The target is DUF1364 domain-containing protein.

Target sequence: MRVVSKKVRESARGQDCTVRIPGICNFNPDTTVLAHLPCGQKGMGMKGFDTVAVYACSACHDVLDGRGKGDVDWSDMPRAIAETHEALIRAGILTIKGAA

Starting binder sequence: SKYDEEIKELIEEAEELIKELEKMGEKHAKKAVKYLRETIKEIRKAMDDDEKLYELLIRALTKIAYAEFVKAMVKKKRAAQ

Here is the predicted structure of the unmutated complex.
Amino acid sequence: MRVVSKKVRESARGQDCTVRIPGICNFNPDTTVLAHLPCGQKGMGMKGFDTVAVYACSACHDVLDGRGKGDVDWSDMPRAIAETHEALIRAGILTIKGAA
Amino acid sequence: SKYDEEIKELIEEAEELIKELEKMGEKHAKKAVKYLRETIKEIRKAMDDDEKLYELLIRALTKIAYAEFVKAMVKKKRAAQ
């Protein structure tokens, strides 16, 4: 399986936030980025795997990066990742090798 | 199945993650192991149904990503102590 990271990052604007931290999420799809997990690591070239990522609004992204107040509930992450993967599949960015 | 190679690779990755996560003794790691075992079982039962396999493989990728997230976060949390 292969995900093109540049195309994946560019696809995020306009997508709904999947993280939706209560009281923090701004629900503004114009701010959405693809947040690679775990967020908040400093240093160049440090990333999670391409598929370990979630669409997050700017406010939720700040929390994931460790810059915002609040914490993400880890129990929400299976849903957030699944929603993100469904969107990537609909956009043709994520596929299973052999499906063509 | 036309997915035989993808199934082999995905199960191998999932089984490696299970071994790592079981050593952690952390509640989210235990949940991730449960998810990985369930998805492996479902895939093995569906080996003759390519349409069902496609959907199961997508869901398995999601569970693997969650397991990788948990592994990294448990390690990060323990390194900060």

All structures and binding outcomes here are computed predictions, not measurements.

## Trial 1: Position 62

What happens when the starting binder takes the substitution Thr62→Ser in its third helix? Predicted binding is improved. Threonine rests against the target's Ile81 and Ala82 and hydrogen-bonds to His85. Serine, a methyl group smaller, lies against Ala82 and His85 without that bond, while binder Phe69 and Ala72 pick up target Pro38 and Cys39, respectively. A smaller side chain may let the helix settle more comfortably. This variant becomes the parent, the design on which further trials build.

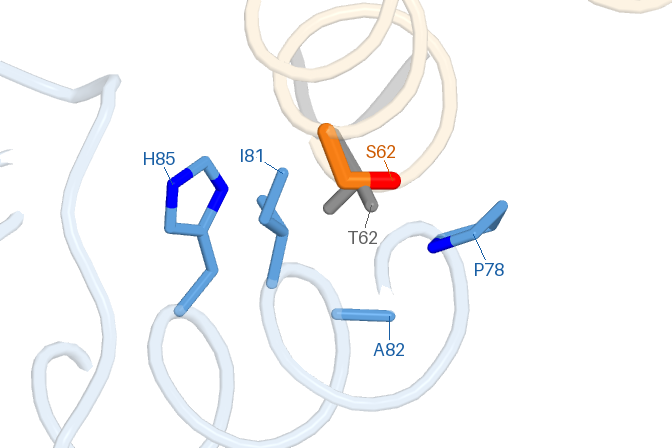
Thr62→Ser beside target Pro78, Ile81, Ala82 and His85, with the old side chain gray, the new one orange and target residues blue. These views use one predicted model apiece and draw its polar contacts as dashes; the description keeps to bonds found in a majority of the models.

## Trial 2: Positions 58, 62 and 68

How do Ile58→Lys, Ser62→Thr and Glu68→Gln, all in helix 3, fare together? Predicted binding is essentially unchanged, so the parent stays. Lys58 keeps isoleucine's contacts with target Ile89 and Ile96 and adds a salt bridge to Glu86. Thr62 recovers its hydrogen bond to target His85, and residue 68 leaves target Val52 for Cys39, hydrogen-bonding to the backbone of Gly40 and Gln41. Reverting to threonine may offset a gain elsewhere, but the effects cannot be separated.

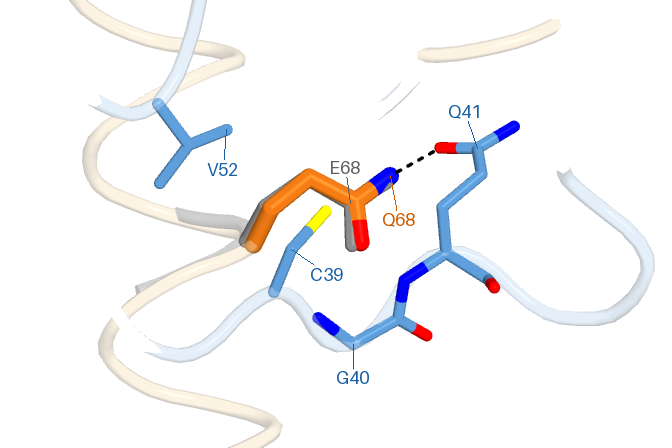
Glu68→Gln with target Cys39, Gly40, Gln41 and Val52.

## Trial 3: Positions 26, 61 and 74

What follows from Glu26→Phe in a loop, plus Leu61→Trp and Val74→Ile in helix 3? The variant is predicted to bind far more weakly and cannot be placed reliably on the target. In the parent, Leu61 nestles among target Thr51, His85 and Leu94, while Val74 touches target Trp74 and Glu26 only grazes it. Tryptophan could be too bulky for leucine's niche, though either accompanying substitution may contribute.

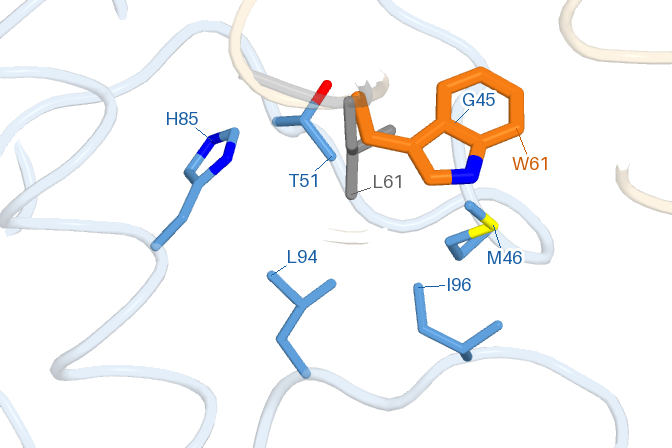
Leu61→Trp, overlaid on the parent's pose, near target Thr51, His85, Leu94 and Ile96.

## Trial 4: Position 68

What does Glu68→Leu do in helix 3? It leaves predicted binding about the same and is not kept. Leucine lies against target Val52 just as glutamate does, and binder Ser62 gains contact with target Ile81. A hydrophobic side chain might seem a better partner for valine, but it brings no evident advantage here.

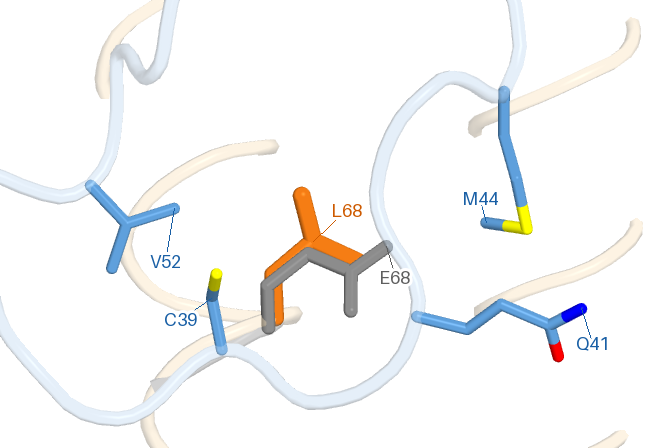
Glu68→Leu with target Cys39, Gln41, Met44 and Val52.

## Trial 5: Positions 6, 62 and 68

How does the binder respond to Glu6→Met in helix 1, with Ser62→His and Glu68→Gln in helix 3? The combination is expected to reduce affinity greatly. Residue 6 trades a glancing touch of target Ile96 and Lys97 for Met1, and Gln68 stays on Val52. His62 retains target Ala82 and His85, adding a hydrogen bond to the latter.

The surrounding packing shifts, however. Binder Leu57, Ala65 and Tyr66 lose target Ile96, Val52 and Ile81, respectively, while Leu61 gains Phe49 and Ala65 gains Ile81. The larger histidine may nudge the helix out of place, although it is not tested alone.

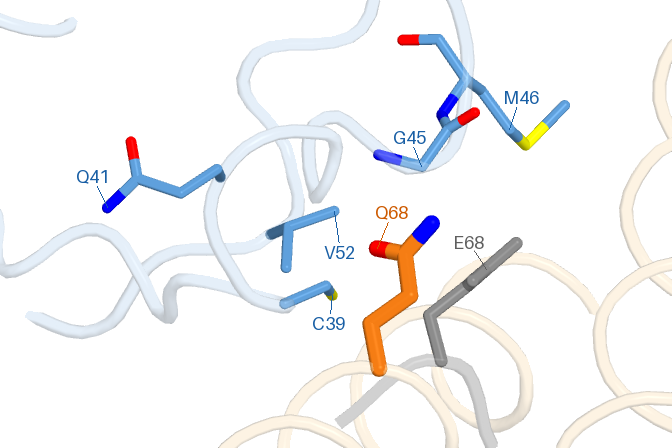
Glu68→Gln among target Cys39, Gln41, Gly45, Met46 and Val52.

## Trial 6: Position 5

What is the effect of Glu5→Ala in helix 1? Predicted binding holds steady, and the parent is retained. Neither side chain makes lasting contact with the target, which probably explains why removing this charge matters so little.

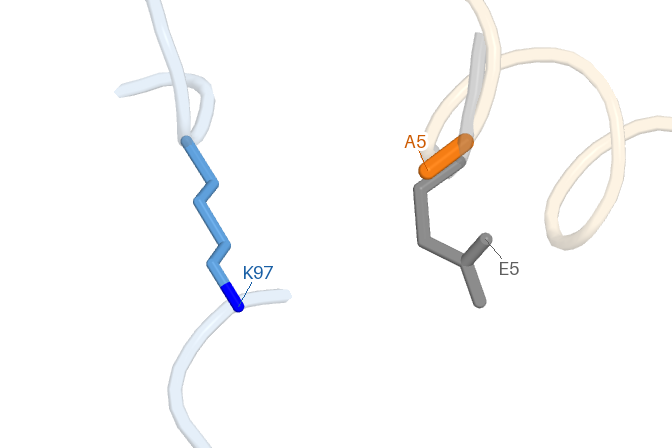
Glu5→Ala shown with target Lys97.

## Trial 7: Positions 3, 26 and 69

Where do the loop substitutions Tyr3→Arg and Glu26→Asp lead when joined by Phe69→Tyr in helix 3? Predicted binding is weaker. Tyr3 covers target Ile96, Gly98 and Ala99, whereas arginine reaches only Gly98. Tyr69 keeps target Leu37, Pro38 and Met77 but loses Trp74, which residue 26 still only brushes. Binder Ser62 swaps packing against target His85 for a hydrogen bond. Lost hydrophobic contact at position 3, position 69 or both is a plausible cause.

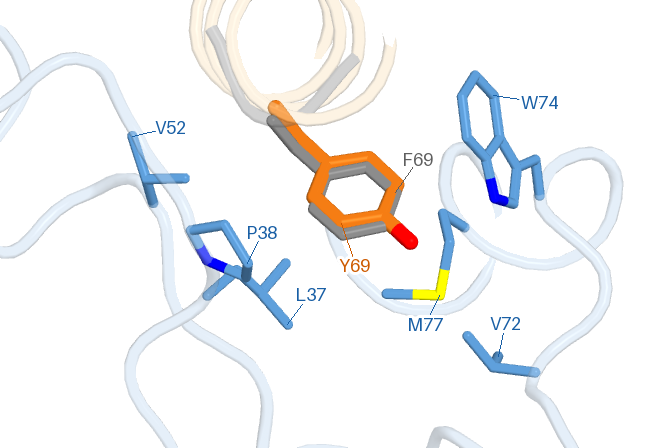
Phe69→Tyr with target Leu37, Pro38, Val52, Val72, Trp74 and Met77.

## Trial 8: Positions 58, 66 and 69

What comes of combining Ile58→Lys, Tyr66→Phe and Phe69→Trp along helix 3? This set is expected to enhance affinity, and all three substitutions join Ser62 in the new parent. Lysine's hydrocarbon stem preserves the contacts with target Ile89 and Ile96 while its charged tip pairs with Glu86. Phe66 sheds a hydroxyl yet still covers target Met77, Pro78 and Ile81. The broader ring of Trp69 keeps target Leu37, Trp74 and Met77 and exchanges Pro38 for Val72.

Elsewhere, binder Glu9 forms a salt bridge with target Lys97, Ser62 loses target His85, and Glu55 comes near the like-charged target Glu86. Charge pairing and a better aromatic fit may both help, but no single substitution can take the credit.

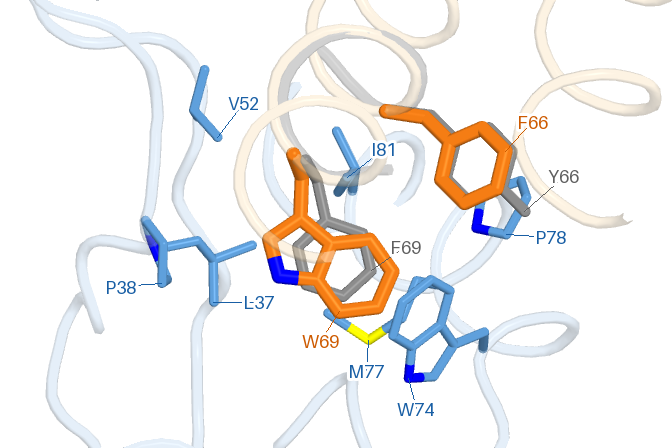
Phe69→Trp and Tyr66→Phe with target Leu37, Pro38, Trp74, Met77, Pro78 and Ile81.

## Trial 9: Position 31

How does Lys31→Leu in helix 2 compare with the parent? There is no appreciable change in predicted binding, and lysine stays. It has no consistent partner on the target, and leucine merely skims Ser75. Binder Lys2 and Tyr3 also lose target Gly98 and Lys97, respectively. Position 31 seems too peripheral for added hydrophobicity to pay off.

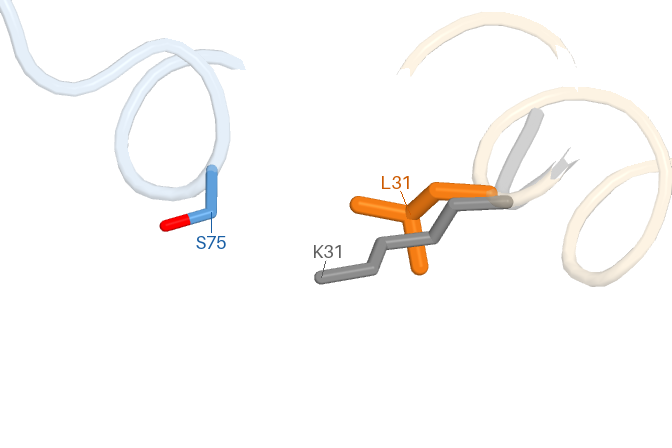
Lys31→Leu shown with target Ser75.

## Trial 10: Position 61

What if helix 3 carries Leu61→Lys? Predicted binding is sharply reduced. Leucine sits against target Thr51, His85 and Leu94, whereas the lysine variant has no dependable bound arrangement. As the only substitution, it shows that this position is sensitive. The likely reason is the cost of drawing a charged group out of water into a largely nonpolar site.

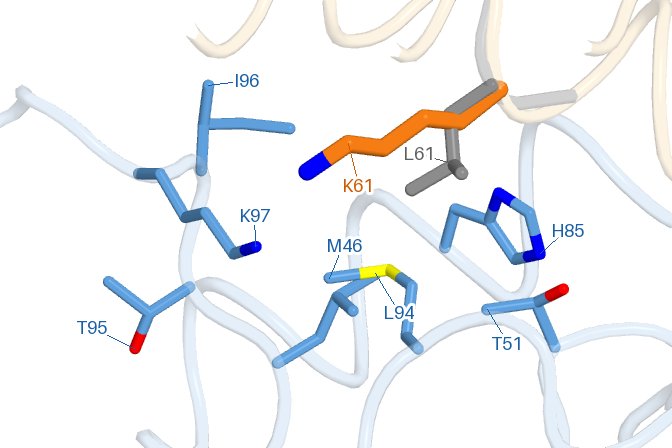
Leu61→Lys, superimposed on the parent's pose, near target Met46, Thr51, His85, Leu94 and Ile96.

## Trial 11: Position 62

How does Ser62→Ala in helix 3 turn out? The variant is predicted to bind about as tightly as the parent, which keeps serine. Both side chains contact target Ile81 and Ala82. The hydroxyl therefore appears dispensable, suggesting that small size matters more here than hydrogen bonding.

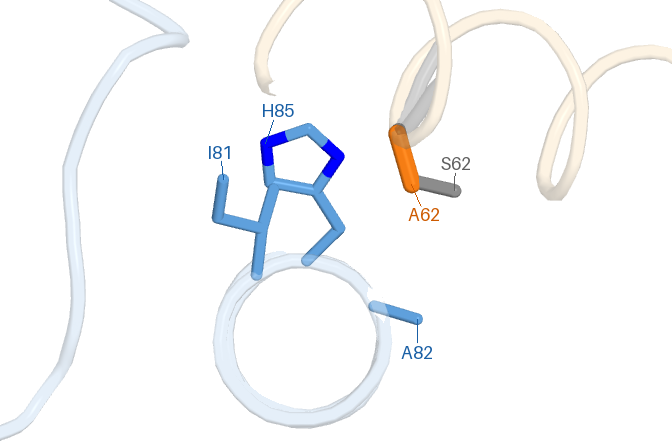
Ser62→Ala beside target Ile81, Ala82 and His85.

## Trial 12: Positions 66, 69 and 72

What do Phe66→Leu, Trp69→Met and Ala72→Leu do together in helix 3? Predicted binding is much weaker, and no convincing complex emerges. The parent's rings spread across target Leu37, Val72, Trp74, Met77, Pro78 and Ile81, while binder Ala72 sits against target Pro38 and Cys39. The replacements are all hydrophobic, so shape is the likelier problem: flexible chains may cover less than rings do, or Leu72 may crowd the target loop.

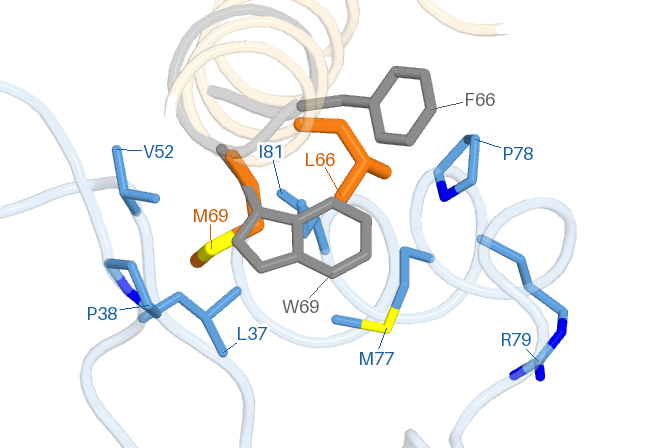
Trp69→Met and Phe66→Leu, overlaid on the parent's pose, with target Leu37, Pro38, Met77, Pro78 and Ile81.

## Trial 13: Positions 2, 6 and 65

What results from Lys2→Ile in the opening loop, Glu6→Arg in helix 1 and Ala65→Val in helix 3? They are expected to reduce affinity severely, leaving the binder's placement uncertain. In the parent, Lys2 touches target Gly98, Glu6 lies along target Lys97, and Ala65 faces target Thr51 and Val52. Arginine might repel Lys97, and branched valine might not fit alanine's space, but neither explanation is isolated here.

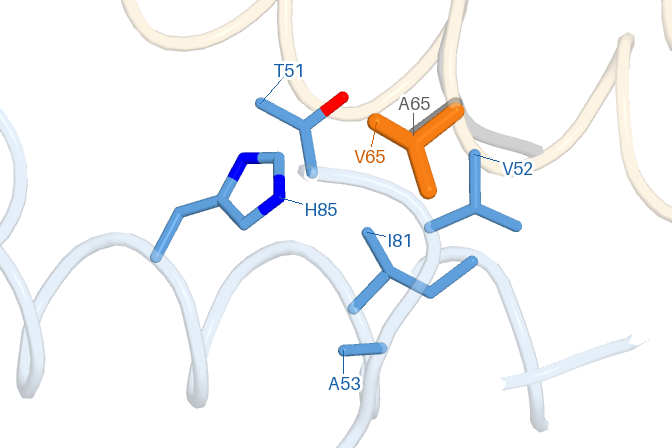
Ala65→Val, mapped onto the parent's pose, among target Thr51, Val52, Ala53, Ile81 and His85.

## Trial 14: Position 68

How does helix 3 take Glu68→Tyr? Predicted binding is about level with the parent's, so the substitution is not carried forward. Glutamate contacts target Val52, while tyrosine reaches Lys42 instead. The ring apparently finds room by pointing elsewhere, exchanging one partner for another.

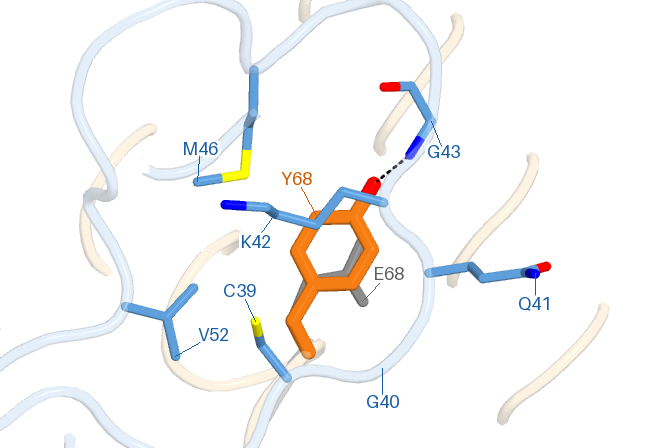
Glu68→Tyr with target Cys39, Gly40, Gln41, Lys42 and Val52.

## Trial 15: Position 58

What happens with Lys58→Arg in helix 3? The design is predicted to bind far more weakly, and its bound structure is unresolved. Lysine lies across target Ile89 and Ile96 and forms a salt bridge with Glu86. Arginine preserves the charge, and uncharged isoleucine is tolerated in earlier designs, so the contacts do not readily explain the drop. Perhaps the broad guanidinium group fits poorly.

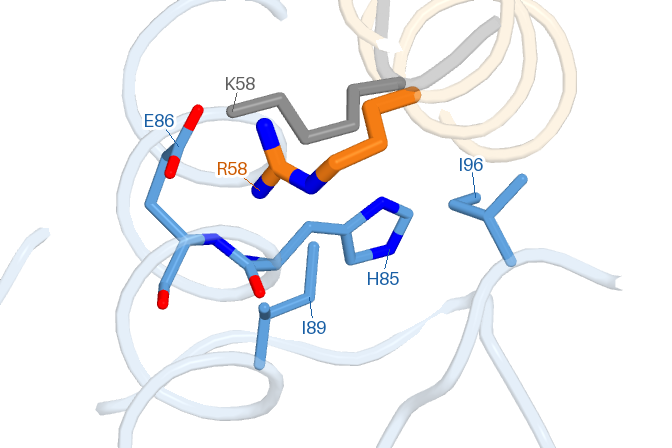
Lys58→Arg, superimposed on the parent's pose, with target His85, Glu86, Ile89 and Ile96.

## Trial 16: Position 68

What does Glu68→Gln in helix 3 do on its own? Predicted binding is effectively unchanged, and the parent stands. Glutamine gives up target Val52 for a hydrogen bond to the Gly40 backbone. Binder Glu9 gains a salt bridge to target Lys47, while Lys58 loses its packing against target Glu86. These exchanges appear to bring no net benefit.

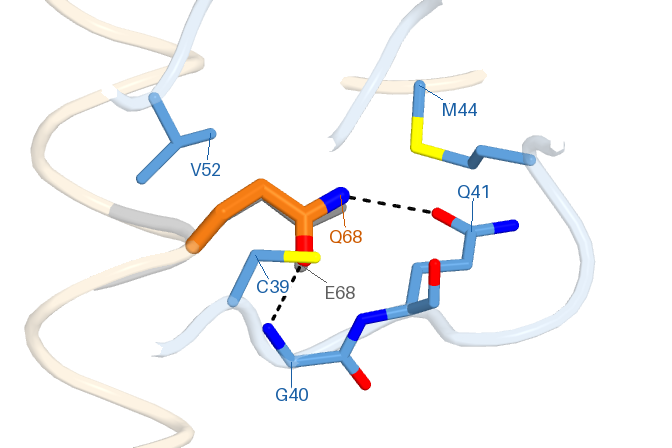
Glu68→Gln beside target Cys39, Gly40, Gln41, Met44 and Val52.

## What the target asks of a binder

The best design overall comes from trial 8 and carries Ile58→Lys, Thr62→Ser, Tyr66→Phe and Phe69→Trp. It is predicted to bind much more tightly than the starting binder, with a confidently modelled interface.

Final binder sequence: SKYDEEIKELIEEAEELIKELEKMGEKHAKKAVKYLRETIKEIRKAMDDDEKLYELLKRALSKIAFAEWVKAMVKKKRAAQ

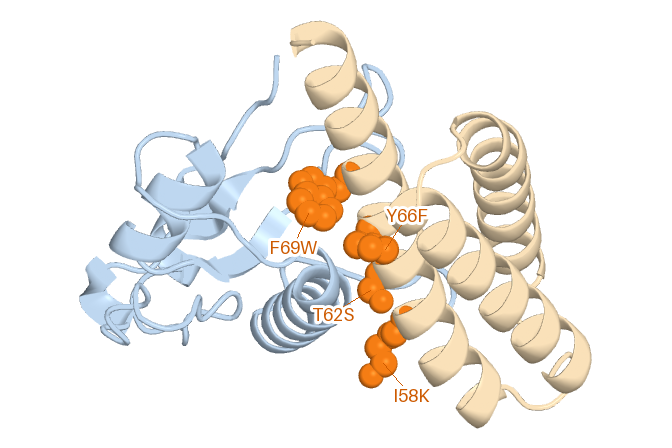
The final complex, with the target pale blue, the binder pale orange and side chains that differ from the start as orange spheres.

The predictions favor a binder whose third helix lays a closely fitted, mostly hydrophobic face on the target. Position 61 suits leucine, against target Thr51, His85 and Leu94. Position 62 suits a small residue, serine or alanine, against target Ile81 and Ala82. Lys58, Phe66 and Trp69 are favored as a group, with the lysine spanning target Ile89, Ile96 and Glu86 and the rings covering the patch around Trp74 and Met77. Outside that helix, binder Tyr3, Glu6 and Glu9 meet the target's tail around Ile96 and Lys97.

The predictions most clearly disfavor lysine at 61 and arginine at 58. Less certainly, because the evidence comes from combined substitutions, they argue against enlarging residues 61, 65 and 72, placing histidine at 62, replacing Glu6, or removing the rings at 3, 66 and 69. Binder positions 5, 31 and 68 accept the single substitutions tried with little change in predicted binding.